# Sixteen Mutants of a Helical Minibinder Against FliS

The target is the bacterial flagellar secretion chaperone FliS. The structures and the verdicts on binding in this document are all computed; none comes from an experiment.

Target sequence: MALLNNPYNSYKSNKVITANRVDLVVMLYDAAIKFIKEFKICLIENKFQERSKYLDDSLAIIHELKMSINPSYNKKLAGNLISIYNYVSTELTNANINNDPQNLDVLVQVLDEVRIGWVEAGKIEKGKLRKDYVVR

Starting binder, the first reference: QRLSREEAARLAKEIRSLLEEALREGKHEIVLRDSKSIINAIKNFIKRARRALRAARGEEDDEEAEEELEEMDEILELLEELE

Structure prediction before any mutation:
Amino acid sequence: MALLNNPYNSYKSNKVITANRVDLVVMLYDAAIKFIKEFKICLIENKFQERSKYLDDSLAIIHELKMSINPSYNKKLAGNLISIYNYVSTELTNANINNDPQNLDVLVQVLDEVRIGWVEAGKIEKGKLRKDYVVR
Amino acid sequence: QRLSREEAARLAKEIRSLLEEALREGKHEIVLRDSKSIINAIKNFIKRARRALRAARGEEDDEEAEEELEEMDEILELLEELE
């Protein structure tokens, strides 16, 4: 019934209207992290139908994050991002196949670390145009 | 290539540092494609979430879920206007 920890709250209309490209990526990270946490709960509690839904949602977000990468700019950063996304996708799949939640907290920690980098990058980008954006 | 959890943690910290460095150096472009692909990703996520909420709602009269469905529909409309 309650969707209290529903990651859809990250996409509230005011946030979407004012968001730049980096802000939108942060929203996807927040959603992925929440879905992975819900997947972990379902895995531990043997809620197989809900478990499959959260797994699929998590994997879909990671796929979209991979597709959002510009591979021709800063090839080292792009490659490292792809490697992390592949790691997360593989470990999510392994957790499901093996019914083993052991590594899921690491996935959350890894995504959160990268998310902080995007958040800081977003602040710097807004800072360059801040005098106009602050008035809005 | 299959990363260990320790290798993944180190890589995440390196990515964080590279993101901060790229923007500190004043670069306009970042590792991301245009906004359209990211907007589509969010639209797809919201559509999947909406479908799941409708299925869970079933026969229940759930005012909170109905408000979320309306919010999701509003967000989808705004995202289509941004494109």
């Amino acid at each position: 019934m309650a969707l209290l920890n529903n990651p859809y709250n990250s996409y509230k209309s005011n946030k979407v209207i004012t968001a730049n490209r980096v802000d939108l990526v942060v929203m996807l990270y927040d959603a992925a992290i929440k879905f992975i946490k819900e997947f972990k709960i379902c895995l531990i509690e043997n809620k197989f139908q809900e478990r499959s839904k959260y797994l699929d949602d998590s994997l879909a977000i990671i796929h979209e994050l991979k597709m959002s990468i510009n591979p021709s700019y800063n090839k080292k950063l792009a490659g490292n991002l792809i490697s992390i996304y592949n790691y997360v996708s593989t470990e999510l799949t392994n957790a499901n196949i093996n019914n083993d939640p052991q590594n899921l907290d690491v996935l959350v920690q890894v995504l959160d670390e990268v998310r902080i980098g995007w958040v800081e990058a977003g602040k710097i980008e807004k800072g360059k145009l801040r005098k106009d954006y602050v008035v809005r | 290539q299959r990363l260990s959890r320790e290798e993944a943690a180190r890589l995440a910290k390196e990515i964080r540092s590279l993101l901060e460095e790229a923007l500190r150096e004043g670069k306009h472009e970042i590792v991301l494609r245009d906004s359209k692909s990211i907007i589509n990703a969010i639209k797809n996520f919201i559509k999947r979430a909406r479908r799941a909420l409708r299925a869970a709602r079933g026969e229940e009269d759930d005012e909170e879920a109905e408000e979320e469905l309306e919010e999701m529909d509003e967000i989808l409309e705004l995202l289509e206007e941004l494109e």

## 1. E20->Q

Mutant 1 changes E20, in helix 1 of the binder, to glutamine. The change is predicted to be tolerated, with affinity about level with the reference. E20 lies against the target's E120, an acid facing an acid. Q20 has no charge and forms a hydrogen bond with E120 instead. Elsewhere, the binder's R5 loses its hydrogen bond to the target's N103, which may offset the gain. The reference stays as it was.

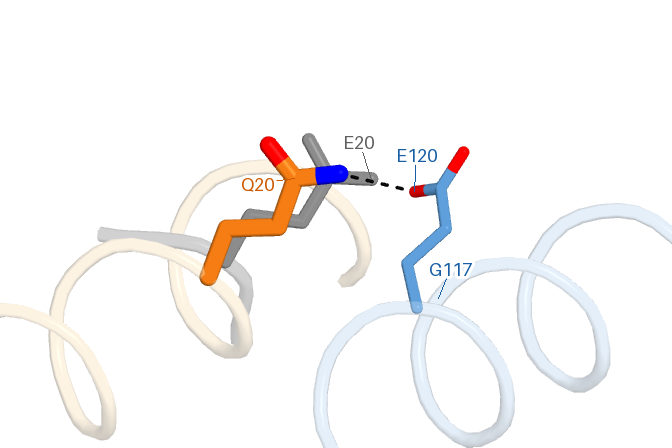
Close-up of E20->Q beside the target's G117 and E120, with the old side chain in gray, the new one in orange and the target in blue. The close-ups each come from a single predicted structure, whose polar contacts are dashed; only those that persist from model to model count as bonds in the text.

## 2. E74->A and I75->L

Mutant 2 makes two neighboring changes in helix 4, E74->A and I75->L. Together they are predicted to be tolerated. E74 has only a slight contact with the target's S13, and A74 has none. I75 touches the target's Y11, K12 and S13; L75 keeps Y11 and S13 and exchanges K12 for V16. Leucine and isoleucine are equally greasy and equal in size, which probably explains why so little shifts. Neither change is carried forward.

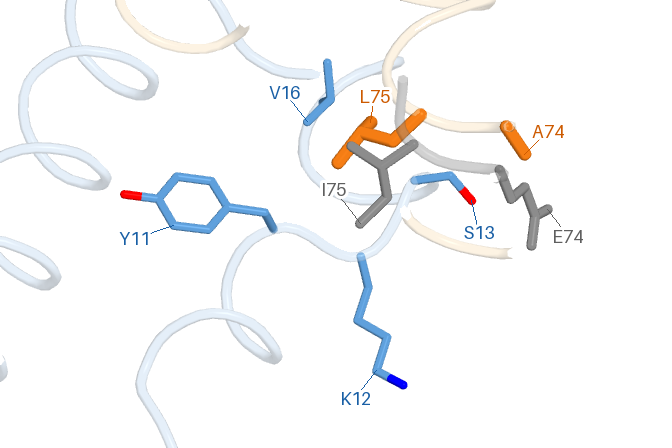
Close-up of E74->A and I75->L near the target's Y11, K12, S13 and V16.

## 3. L19->F and I42->L

Mutant 3 pairs L19->F in helix 1 with I42->L in helix 3. It is predicted to bind more weakly than the reference, which therefore stands. F19 keeps all of L19's contacts, with the target's L77, G117 and W118, and adds A121. L42 holds on to L24 and L28 of the target but loses Y11. The contacts don't clearly explain the drop, and because the changes are made together, neither can be blamed alone.

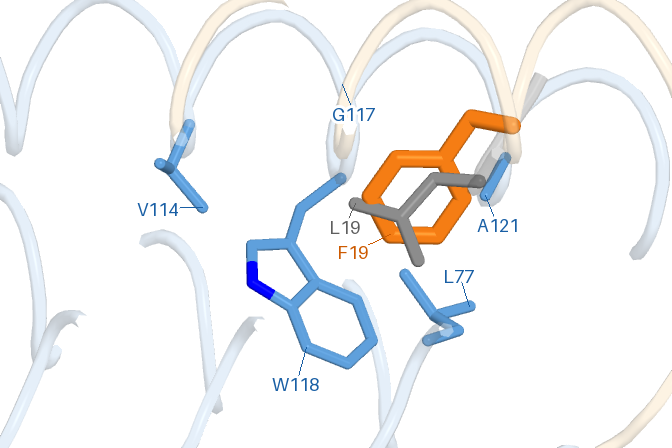
Close-up of L19->F among the target's L77, V114, G117, W118 and A121.

## 4. E71->Q

Mutant 4 replaces E71, in helix 4, with glutamine. It is predicted to be tolerated, and the reference is unchanged. E71 forms a salt bridge with the target's K12. Q71 is similar in size but uncharged, so the salt bridge goes and no lasting contact replaces it. The level result suggests that this charge pair adds little to the modelled affinity.

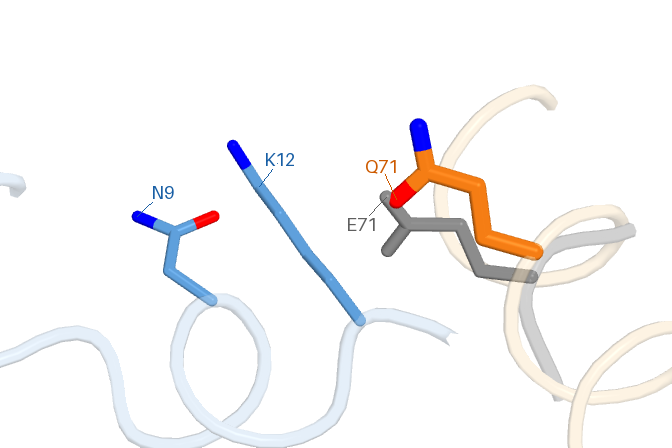
Close-up of E71->Q near the target's N9 and K12.

## 5. L18->Q and I30->E

Mutant 5 combines L18->Q in helix 1 with I30->E in helix 2. The pair is predicted to be advantageous, and both changes are carried forward into a new reference.

L18 lies against the target's K76 and L77. Q18 keeps L77, gives up K76 and gains a hydrogen bond to N80. I30 has only a slight contact with the target's N70 and Y73, whereas E30 sits against Y73 while its backbone hydrogen-bonds to N70. Nearby, the binder's E29 forms a salt bridge with the target's R21, and H28 reaches V22 and A121. Polar side chains may simply suit these places, with N80 and N70 close by, better than greasy ones do. The changes were not separated, so they share the credit.

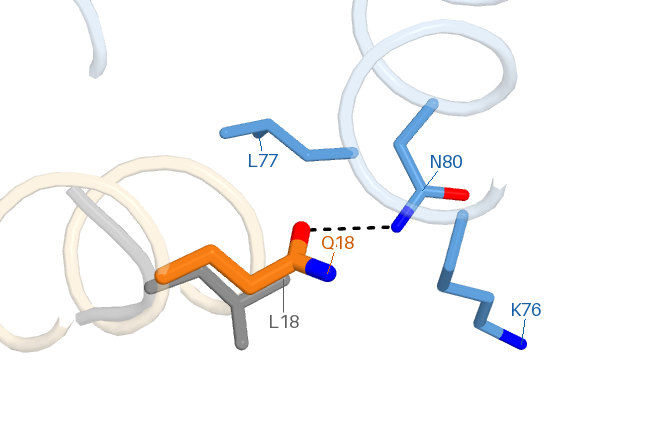
Close-up of L18->Q with the target's K76, L77 and N80.

## 6. A41->L

Mutant 6 enlarges A41, in the middle of helix 3, to leucine. The change is predicted to enhance affinity, and it joins L18->Q and I30->E in the reference. A41 touches only the target's E64. L41 keeps that contact and adds L28 and I61, two greasy residues. The likely reason is the extra hydrophobic contact. The binder's S37 also gains a hydrogen bond to E64, while E29 loses its salt bridge with the target's R21, a loss the mutant evidently absorbs.

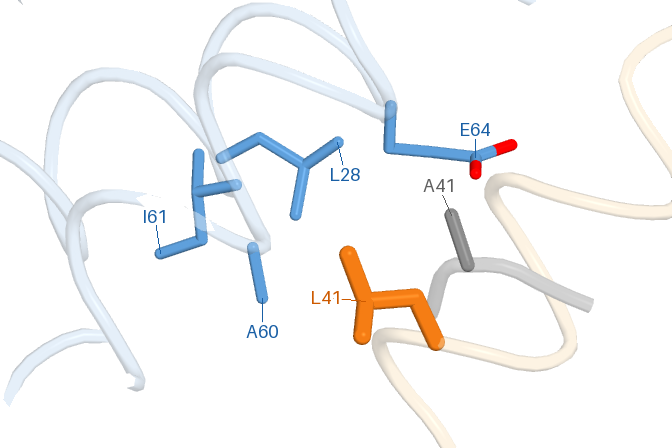
Close-up of A41->L, the old binder laid onto the new pose, with the target's L28, A60, I61 and E64.

## 7. Q1->H and A49->E

Mutant 7 joins Q1->H, in the loop at the start of the chain, to A49->E in helix 3. Affinity is predicted to be about the same, so the pair counts as tolerated and the reference holds. Q1 has a slight contact with the target's S83, which H1 lacks. A49 sits against the target's N6; E49 leaves it for a faint contact with Y8. Neither original residue holds much of the target, which may be why so little is lost.

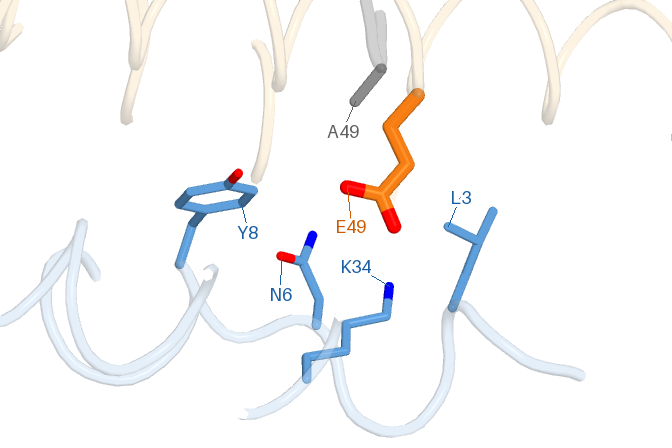
Close-up of A49->E near the target's L3, N6, Y8 and K34.

## 8. L11->P

Mutant 8 puts proline in place of L11, well inside helix 1. The change is predicted to be strongly damaging, with much weaker binding than the reference, which is kept. L11 rests on the target's N80 and I84, and P11 retains only I84. Nearby, the binder's R5 loses its hydrogen bond to N103, A12 loses V110 and I15 loses I84. Proline cannot supply the backbone hydrogen bond that a helix interior needs, so a disturbed helix 1 is the probable cause.

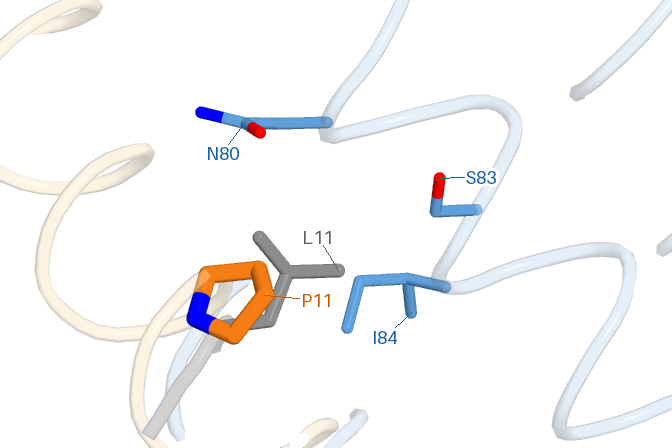
Close-up of L11->P beside the target's N80, S83 and I84.

## 9. R33->Y

Mutant 9 changes R33, in the loop between helices 2 and 3, to tyrosine. It is predicted to be tolerated, and the reference is retained. The side chain of R33 hydrogen-bonds to the backbone of the target's M67 and I69, while its own backbone bonds to R21 and S68. Y33 keeps the backbone pairing with S68 and the contacts with I69 and N70, and adds P71, but the other hydrogen bonds go. The binder's D34 gains a salt bridge with R21. The tyrosine ring's contact with P71 may help to make up for the lost polar bonds.

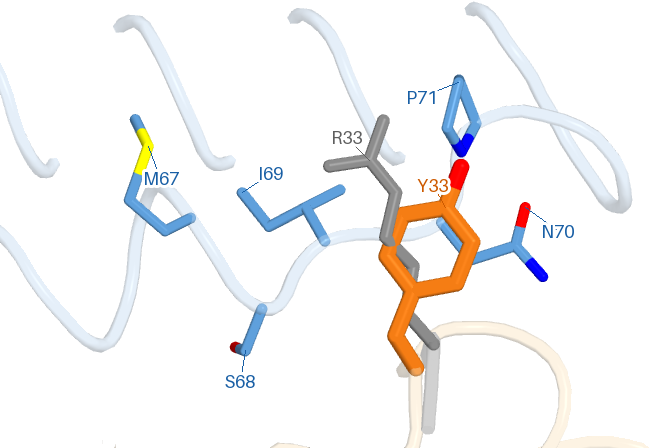
Close-up of R33->Y along the target's M67, S68, I69, N70 and P71.

## 10. S37->G

Mutant 10 trims S37, near the start of helix 3, to glycine. The prediction is again level with the reference, which does not change. S37 hydrogen-bonds to the target's E64. G37 has no side chain to do so and keeps only a slight contact. That single bond therefore seems to contribute little to the computed affinity.

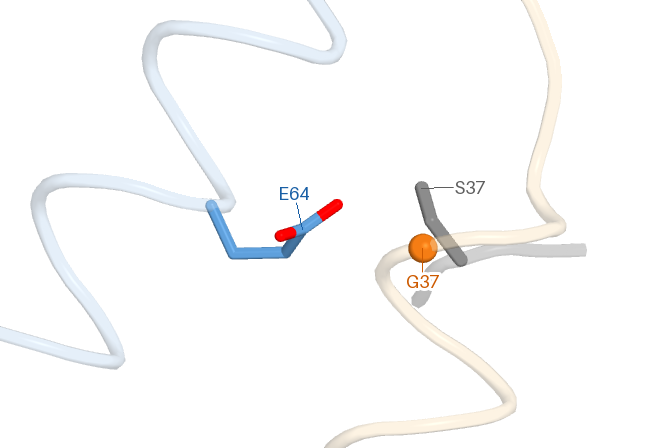
Close-up of S37->G facing the target's E64.

## 11. L3->I and I75->L

Mutant 11 carries L3->I in the first loop and I75->L in helix 4. Both are predicted to be tolerated together, and neither is adopted. L3 touches the target's S83 and Y87, and I3 keeps only Y87. At position 75, either side chain lies against Y11. Each change swaps one greasy residue for another of the same size, which fits the quiet outcome, as it does for I75->L in mutant 2.

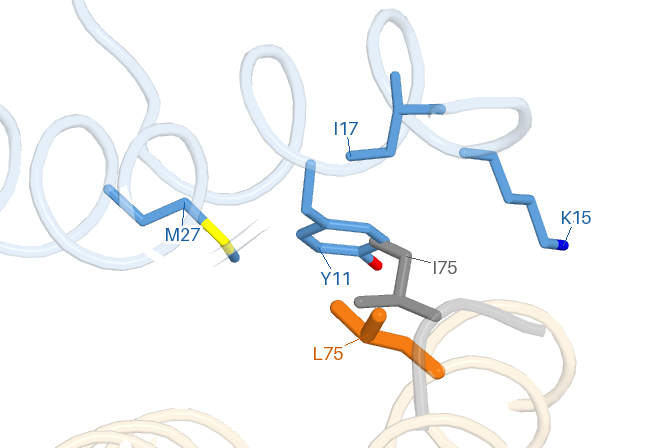
Close-up of I75->L near the target's Y11, K15, I17 and M27.

## 12. A52->E

Mutant 12 gives helix 3 a new acid, A52->E. The change is predicted to be tolerated, without a gain, so the reference remains. A52 has no lasting contact with the target, while E52 forms a salt bridge with K53. Opposite charges attract, yet the prediction does not reward this pair. The contact that the binder's L3 loses with S83 may be part of the reason.

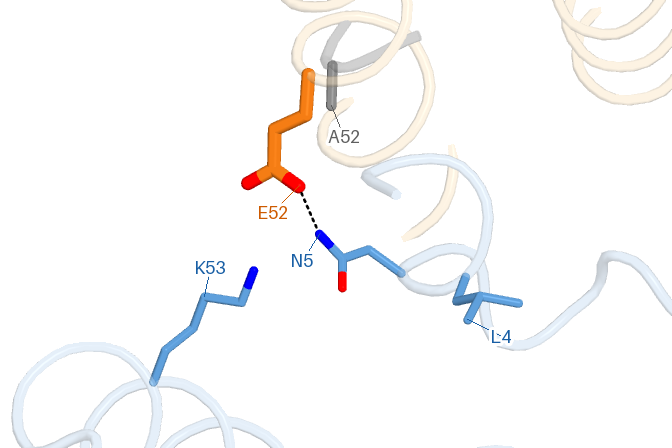
Close-up of A52->E with the target's L4, N5 and K53.

## 13. A12->M and A52->M

Mutant 13 places methionine at two alanines, A12 in helix 1 and A52 in helix 3. The pair is predicted to reduce affinity, and the reference is kept. M12 touches the same target residues as A12, V110 and E113, and M52 gains only a slight contact with K53. Around them, the binder's K13 loses E113 and L23 loses E120. The longer side chain at position 12 may be crowded, but the contacts don't prove it, and the two changes were not tested apart.

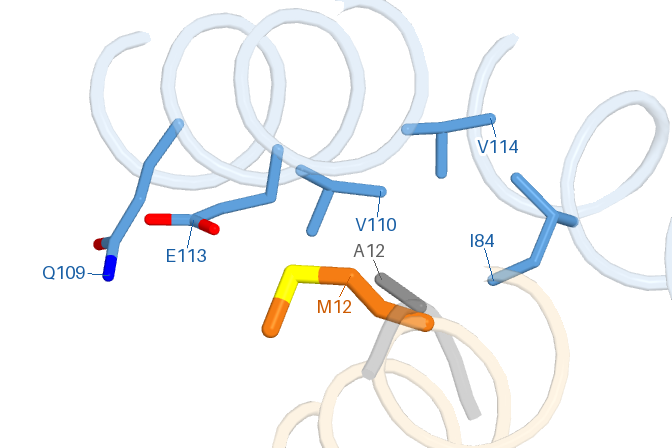
Close-up of A12->M among the target's I84, Q109, V110, E113 and V114.

## 14. A49->L

Mutant 14 tries leucine at A49 in helix 3. The change is predicted to be damaging, and the reference stands. A49 sits against the target's N6; L49 leaves N6 and meets F35 instead. A greasy contact is gained, so the contacts don't explain the loss. Nor does giving up N6, since A49->E does the same in mutant 7 and is tolerated.

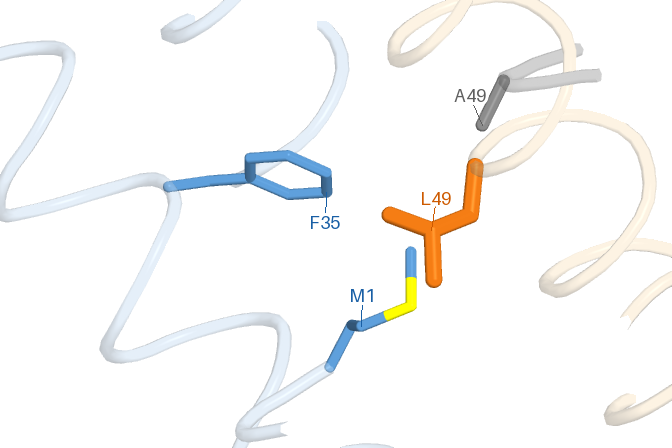
Close-up of A49->L, the old binder laid onto the new pose, with the target's M1 and F35.

## 15. E70->A

Mutant 15 changes E70, in helix 4, to alanine. It is predicted to be tolerated, leaving the reference in place. Neither E70 nor A70 has a lasting contact with the target, so a level result is unsurprising. Small shifts occur nearby: the binder's E71 forms a salt bridge with the target's K12, and E68 loses its contact with the target's L3.

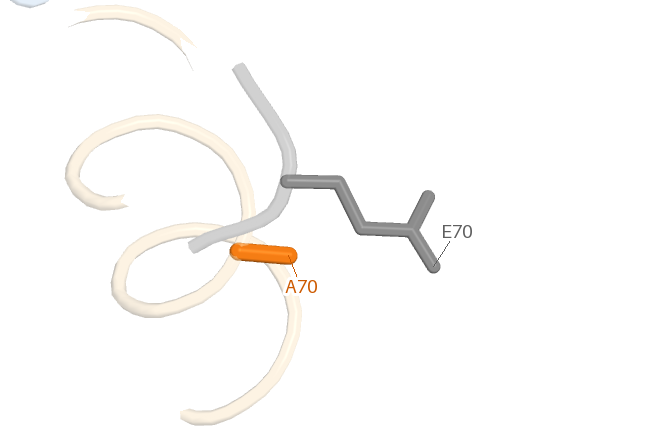
Close-up of E70->A, where no target residue is close enough to be drawn.

## 16. R5->P

Mutant 16 introduces proline at R5, near the beginning of helix 1. The change is predicted to be tolerated, and the reference is not replaced. R5 hydrogen-bonds to the target's N103 and lies against V106; P5 keeps only V106. Proline usually fits the first turn of a helix far better than its interior, which may be why this change is mild where L11->P is not.

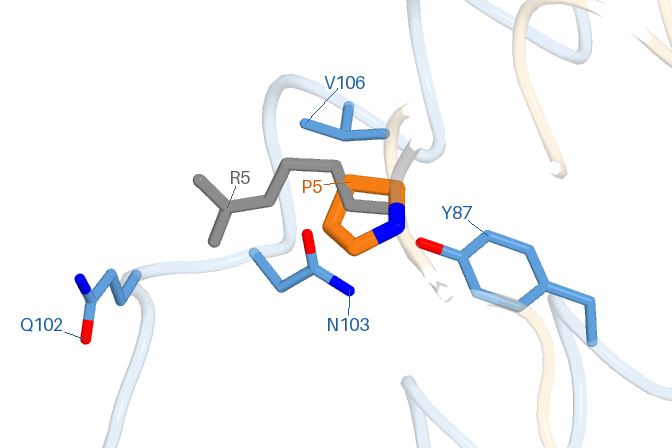
Close-up of R5->P near the target's Y87, Q102, N103 and V106.

## The final design

The best design is the reference from mutant 6, which carries L18->Q, I30->E and A41->L. It is predicted to bind far more tightly than the starting binder, and its interface is modelled with confidence.

Final binder sequence: QRLSREEAARLAKEIRSQLEEALREGKHEEVLRDSKSIINLIKNFIKRARRALRAARGEEDDEEAEEELEEMDEILELLEELE

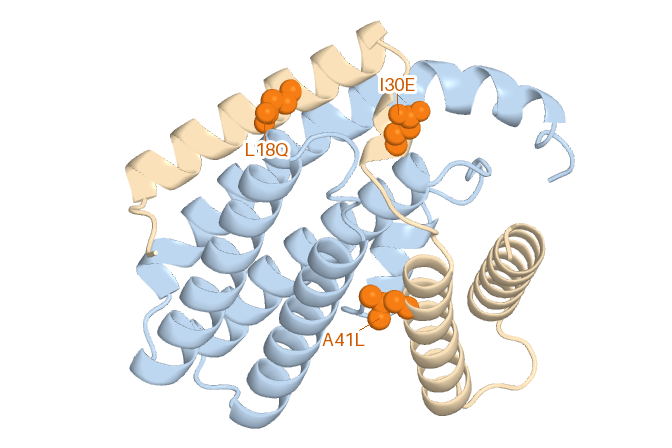
The whole final complex, with the target in pale blue, the binder in pale orange and the side chains that differ from the start as orange spheres.

## What this target wants from a binder

In the final model, three stretches of the binder carry most of the interface. In helix 1, L11, I15 and L19 offer greasy side chains to the target's L77, L81, I84, V114 and W118, while R16 pairs with E113 and E14 with K76. In the loop after helix 2, L32 lies against V22, V25 and W118, and R33 bonds to the 67–69 stretch. In helix 3, I38, L41, I42 and F45 cover L24, L28, F35 and I61, and R48 pairs with D57. Many of these residues were never varied, so their importance is inferred from contacts alone.

The predictions favor a larger greasy residue at position 41, the clearest single lesson. They also favor glutamine at 18 and glutamate at 30, though only as a pair. Position 33 accepts arginine or tyrosine, and position 75 accepts isoleucine or leucine.

Single polar contacts at the margins appear to matter less: losing those made by E71, S37 or R5 is predicted to be tolerated, and adding a salt bridge at position 52 brings no gain.

The predictions advise against proline inside helix 1 at position 11, and against leucine at 49. They also disfavor L19->F with I42->L, and A12->M with A52->M, though which member of each pair does the harm remains open.